User: Which surface of the Streptomyces carrier domain-containing protein does this nanobody cover?

Target: MEYLGATVEELRELPPHEFRKAVEALVAQEFRTALYMTEDEELPLDVGFFDLGLTSLRLSDIKQVLETRLQQEIDIAVLFRRPTVGQLIDYLSGE

Starting nanobody: DVQLQASGGGSVQAGGSLRLSCVASQNISIFMLVGWYRQVPGSQRERVALILGTFISYAGSVEGRFTISRDNAKNSIYLQMNNLKPEDSAVYYCRAAGSSDYWGQGTQVTVSS

Predicted structure:
């Protein structure tokens, strides 16, 4: 498990549009890994987590990894209210 | 632990180019943040360029002139520096950061008028 520690603080000080892109990259890395995606496959940002083929267990694992990497708690209710990758990125970026 | 070896520095005239290389002693995880930083004696080390997955960021002073890249098969990070200016003179350090924070020993870049 890789976490960024003080480096996350460095990322949070970037201009907001760059921080959002960093969050997009982090989230995409974890979902692509969990979905066994190749480099050529596009990650759908507007498809529900379970429609992507994730199980509750796999989604919980992704949540935990993202919390560690971003040093930020993710309320489980957010995953039900914002059930797509794009919506999760919006939430984690402060939008 | 991972050791980072930076190279490719040297002396060039203003307007010239250099390519820095940073080779890791073992695989650098794709989840780690990698980058280049630089320092002039007596000043704080400053960020030059970062890669995190598909995210790339440059300091404003080098954007459009420098290009960071990563070759995971070679455990290497590169910085292509074009249109060099005297203010780019510094010791350049590569970094790989994740659960641990690794720094190269630096490579000197000197740009003369």

Advisor: It covers a mostly helical face of the target. L11, L14, A22 and L26 form a hydrophobic patch, bordered by T7, E10 and the N-terminal loop on one side and Q29, E30 and R69 on the other. Numbering is sequential along each chain, not an antibody scheme. All structures and effects on binding here are model predictions, untested by any assay.

User: With the starting design as the baseline, what does S29→N/F31→N/L33→I/A97→D do?

Advisor: The modelled interaction gets weaker. In CDR1, the binder's F31 lies against target E2, Q29, E30 and R69, whereas the smaller, polar asparagine keeps only Q29 and a backbone hydrogen bond to R69. The binder shifts: its D97 forms a salt bridge with target R69, but its R95 loses one with target E10. Lost aromatic packing may matter, though no mutation is isolated.

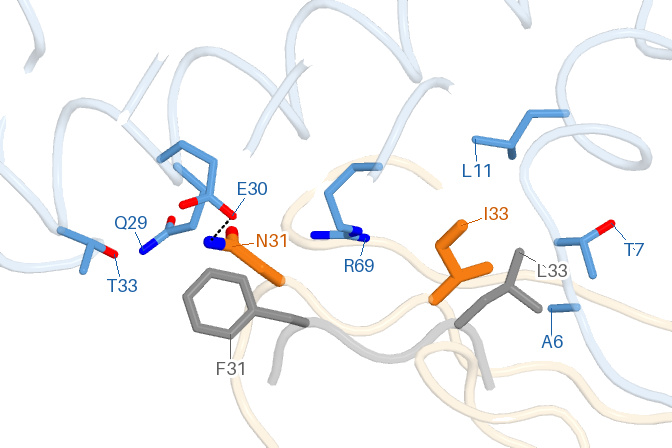
Binder mutations F31→N/L33→I near target T7, L11, Q29 and R69, with old side chains gray, new ones orange and target residues blue. The close-ups each come from a single predicted structure, whose polar contacts are dashed; the discussion ignores those that don't recur across predictions.

User: What about S29→P, in CDR1?

Advisor: This candidate is predicted to bind far more weakly. The serine only grazes target E2, and proline makes no lasting contact. Next door, the binder's I30 loses its backbone hydrogen bond to target Q29. Proline restricts backbone geometry, so it may bend the loop unfavorably.

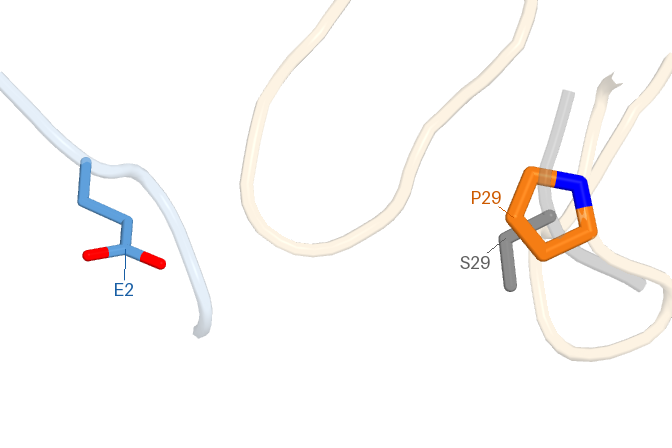
The binder's S29→P mutation with target E2.

User: How does I30→T/T54→S/S100→G fare?

Advisor: The modelled interaction gets much weaker. Binder position 30 again loses its bond to target Q29, and the binder's F31 comes away from target Q29 and R69. The changes at 54 and 100 alter only glancing contacts. A disturbed CDR1 is a plausible cause, despite new packing from its M32 against target L26 and Q29.

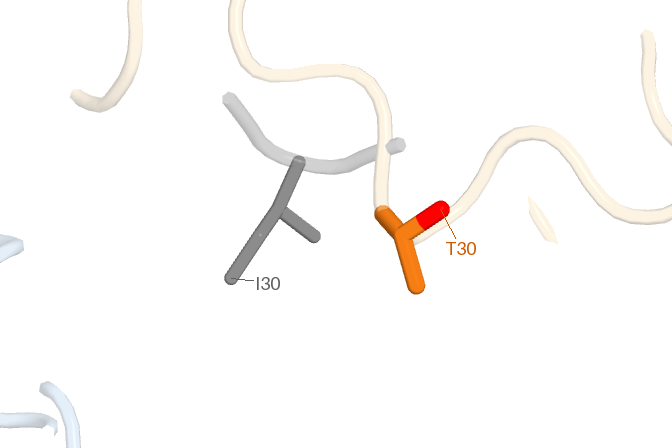
The binder's I30→T mutation, with no target residue close enough to draw.

User: And R95→I, in CDR3?

Advisor: Predicted binding is far weaker, and the model cannot place the binder reliably. In the baseline, the arginine hydrogen-bonds to target T7 and forms a salt bridge with target E10. Isoleucine is short and uncharged and can do neither, which suggests that this polar link anchors the complex.

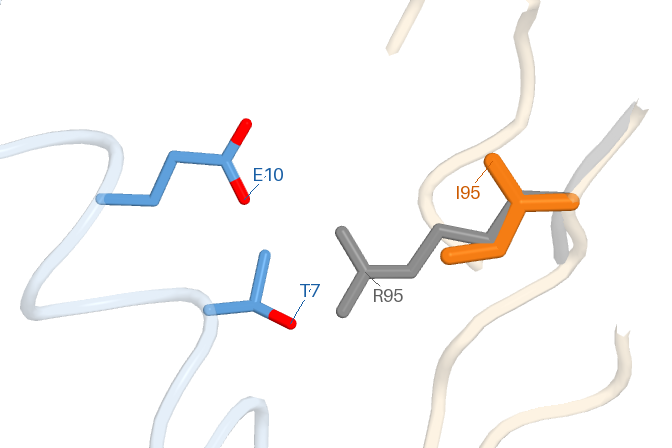
R95→I laid onto the baseline pose, beside target T7 and E10.

User: What happens with L33→F?

Advisor: The candidate is expected to bind much more weakly, with no dependable binding position. The leucine, in CDR1, sits against target T7 and L11. Phenylalanine is also hydrophobic, so the likely difficulty is fitting a larger, rigid ring there.

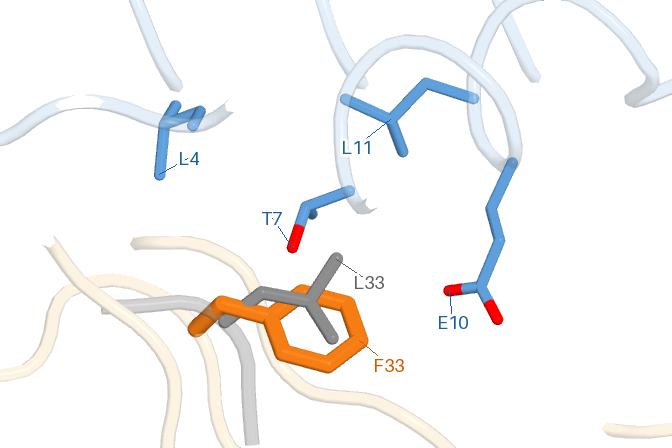
The binder's L33→F mutation among target L4, T7, E10 and L11.

User: Where does T54→G/A97→K/S99→R lead?

Advisor: To a much weaker modelled interaction and an uncertain placement. In the baseline, the binder's S99 makes backbone hydrogen bonds with target E2 and Y3, while its T54 and A97 touch the target lightly. Long, positive side chains might crowd CDR3 against the target's N-terminus, even with acidic residues nearby, but their effect cannot be separated from the glycine's.

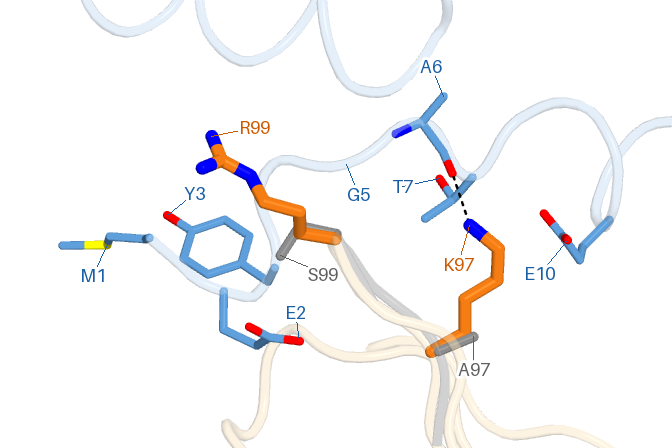
Binder mutations A97→K/S99→R near target E2, Y3, T7 and E10.

User: What is the prediction for S29→D/L52→Y/R95→W?

Advisor: Far weaker binding, without a trustworthy pose. The binder's L52, in CDR2, normally rests against target L26. However, tryptophan at 95 removes the charge that pairs with target E10, and replacing that arginine is damaging even alone. This candidate therefore says little about tyrosine at 52 or aspartate at 29.

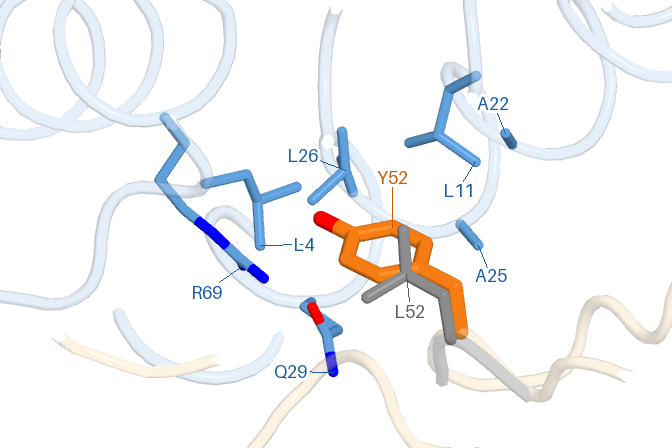
L52→Y laid onto the baseline pose, near target L11, A22 and L26.

User: How about I30→V/L33→I/R95→L/G98→I?

Advisor: Here too the modelled interaction gets much weaker, and no clear arrangement emerges. The binder again gives up its R95 salt bridge, which could be explanation enough. Its G98 also skims target E2, Y3 and L4, where a branched isoleucine may not fit.

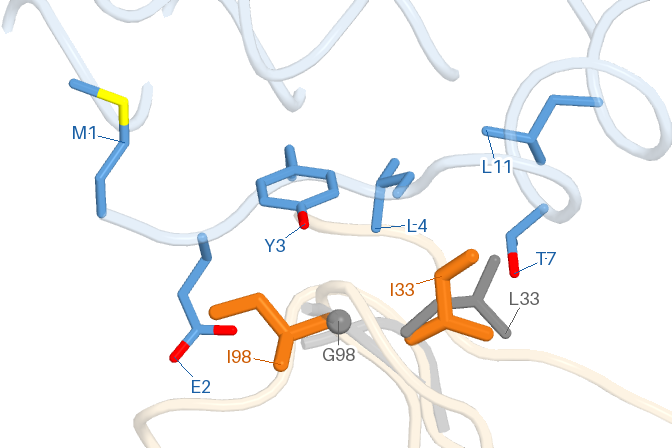
L33→I/G98→I laid onto the baseline pose, near target Y3, L4, T7 and L11.

User: What does S99→H do?

Advisor: It is predicted to bind more weakly. Histidine keeps the same backbone hydrogen bonds to target E2 and Y3 that serine makes, and its ring adds no steady contact. The contacts do not explain the decline.

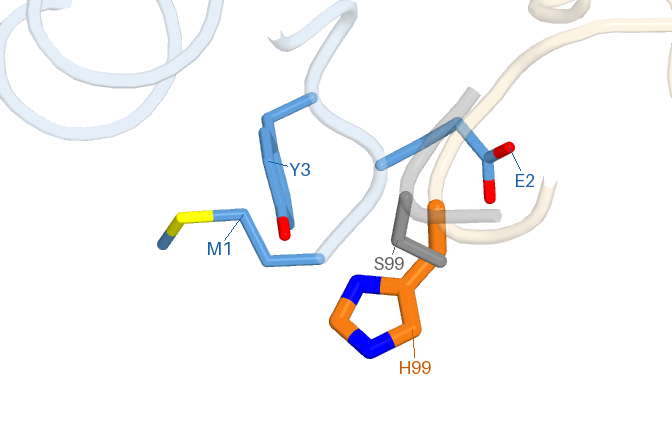
The binder's S99→H mutation beside target M1, E2 and Y3.

User: And A97→L, in CDR3?

Advisor: The modelled interaction gets stronger. Alanine only brushes target L4 and T7, while leucine reaches far enough to lie against A6, T7 and E10. The binder's L33 also gains contact with target E10. The larger nonpolar side chain probably fills spare room beside the R95 salt bridge. This candidate becomes the baseline.

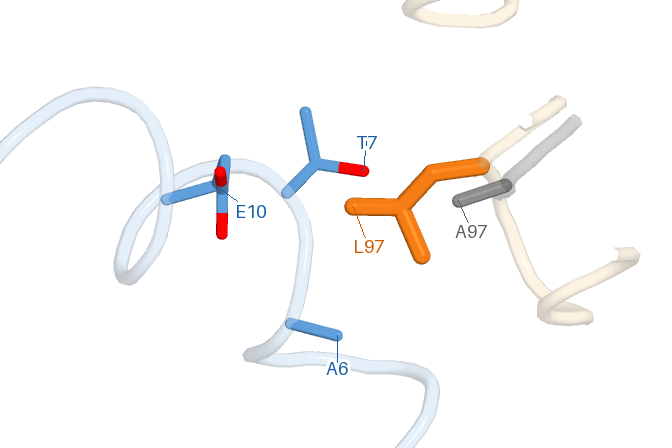
The binder's A97→L mutation with target A6, T7 and E10.

User: On that baseline, what comes of F55→L?

Advisor: Binding is predicted to be far weaker, and the pose becomes unreliable. This CDR2 phenylalanine spreads across target L14, E18, K21 and A22. A broad ring can cover both the hydrophobic residues and the carbon stems of the charged ones, and leucine probably covers too little.

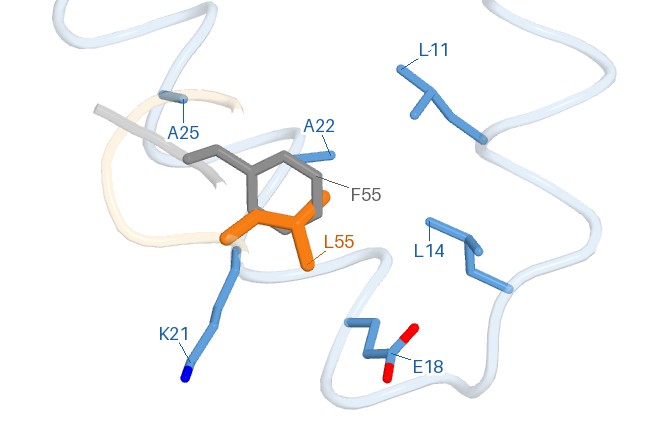
The binder's F55→L mutation near target L14, E18, K21 and A22.

User: What about I30→T by itself?

Advisor: The modelled interaction gets much weaker, leaving the binder's position unresolved. The isoleucine's contact with target Q29 is through its backbone, which threonine shares, so that bond alone is a poor explanation. The hydrophobic side chain may instead help hold CDR1 in shape.

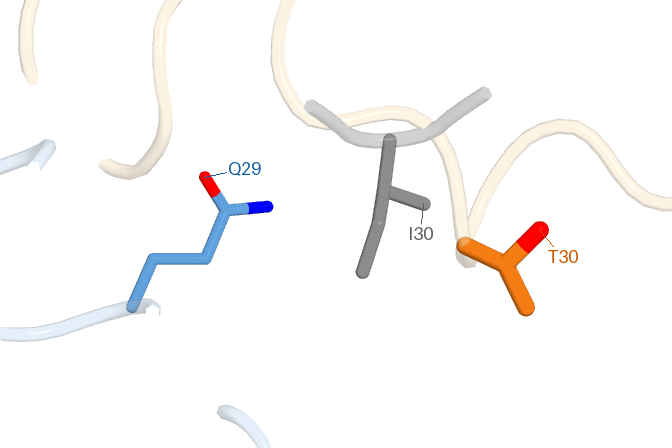
The binder's I30→T mutation beside target Q29.

User: How does F31→L/T54→D/R95→L turn out?

Advisor: It is expected to bind far more weakly, and the model settles on no convincing complex. The binder loses the ring that lies against target Q29, E30, T33 and R69, along with the arginine that pairs with target E10. It also gains a negative charge near target A25. The missing arginine is a likely contributor, but the others are not cleared.

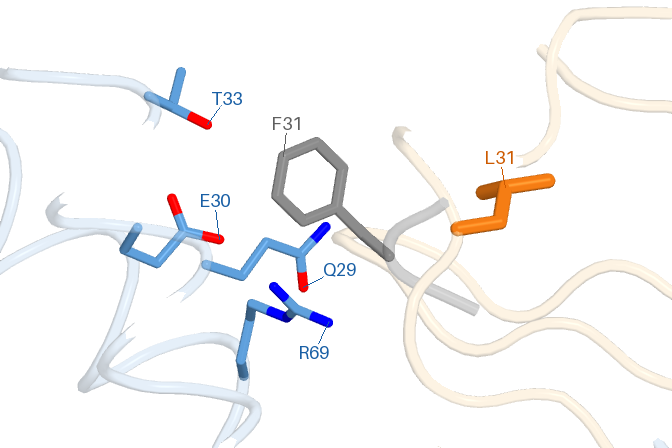
The binder's F31→L mutation near target Q29, E30, T33 and R69.

User: What is the effect of L52→F/G53→Y/T54→S, all in CDR2?

Advisor: The candidate is predicted to bind more tightly. Phenylalanine at 52 keeps leucine's contact with target L26 and extends to T7 and L11. At 53, where glycine only grazes target Q29, tyrosine lies along A25, L26, Q29 and E30 and hydrogen-bonds to E30 and R69. Serine at 54, like threonine, just brushes target A25.

A ring with a polar tip suits this boundary between hydrophobic and charged surface, though neither aromatic mutation is tested alone. The gain comes even as the binder's I30 loses its bond to target Q29 and its F31 leaves target Q29 and E30. All three mutations join the baseline.

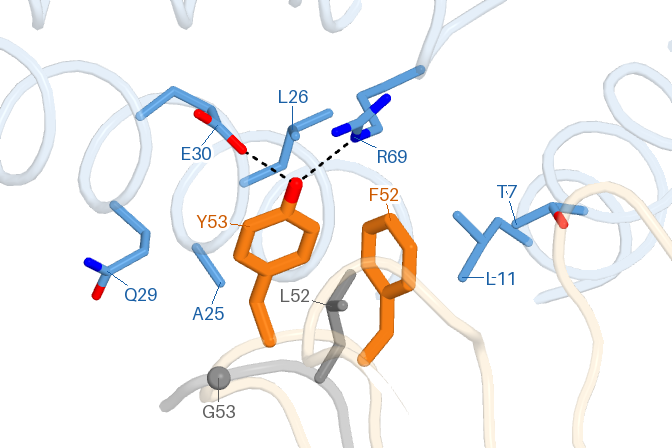
Binder mutations L52→F/G53→Y near target L11, L26, Q29, E30 and R69.

User: And I28→L/M32→Y/L33→T/L97→Y?

Advisor: The modelled interaction gets stronger. The binder's Y32 rests against target R69, where methionine has no steady contact. Its T33 keeps target T7 but gives up E10 and L11, its Y97 covers target A6 and T7 as leucine does, and position 28 stays out of contact.

Elsewhere, the binder's L50 meets target L11, its Y37 meets L4 and its Y53 lies against R69, while its S57 loses a hydrogen bond to E18. A smaller residue at 33 may let its neighbors settle closer, but the credit belongs to the group, which carries forward into the baseline.

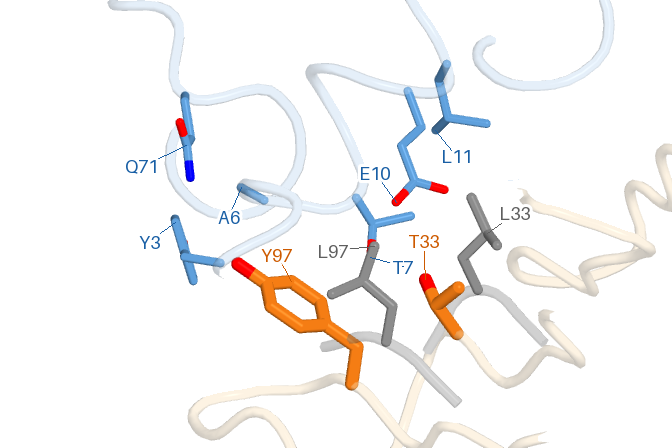
Binder mutations L33→T/L97→Y near target A6, T7, E10 and L11.

User: What does L50→T/F52→L/S54→G give?

Advisor: Much weaker predicted binding, with the placement in doubt. In the baseline, the binder's L50 touches target L11, and its F52 spans target L11, A22 and L26. Smaller residues probably leave this hydrophobic patch poorly covered, and glycine may loosen the loop. The mutations are not kept.

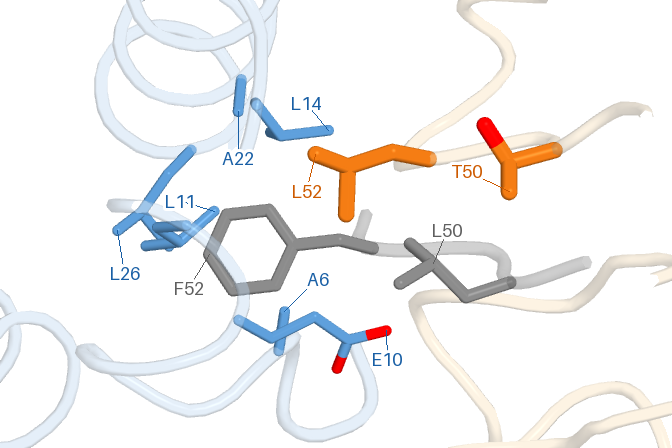
Binder mutations L50→T/F52→L near target L11, L14, A22 and L26.

User: Which design is best overall, and what does this target want from a binder?

Advisor: The best carries I28→L/M32→Y/L33→T/L52→F/G53→Y/T54→S/A97→Y. It is predicted to bind far more tightly than the starting design, with a confidently modelled interface.

Its sequence: DVQLQASGGGSVQAGGSLRLSCVASQNLSIFYTVGWYRQVPGSQRERVALIFYSFISYAGSVEGRFTISRDNAKNSIYLQMNNLKPEDSAVYYCRAYGSSDYWGQGTQVTVSS

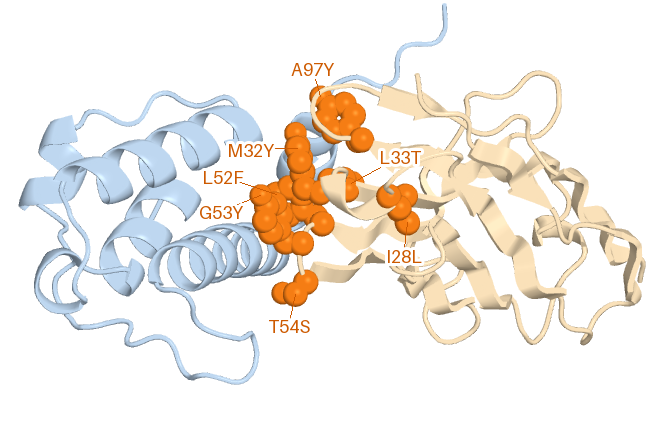
The whole final complex, with the target pale blue, the binder pale orange and side chains that differ from the start as orange spheres.

The predictions favor broad hydrophobic cover over target L11, L14, A22 and L26, supplied by the binder's L50, F52 and F55. At the polar border, they favor the binder's Y53 hydrogen-bonding to target E30 and R69, with Y32 also against R69, although support for these tyrosines comes from grouped mutations.

Target E10 calls for positive and hydrogen-bonding partners: the binder's R95, backed by framework R47 and Y37. Nearby, a large uncharged side chain at binder position 97, leucine or tyrosine, suits target A6 and T7, while framework Y37, R45 and W103 cover target L4.

The predictions argue against replacing the binder's R95 with a hydrophobic residue, shrinking F55 to leucine or putting phenylalanine at 33. They also disfavor proline at 29, threonine at 30 and histidine at 99, even though the original side chains there do little direct packing against the target.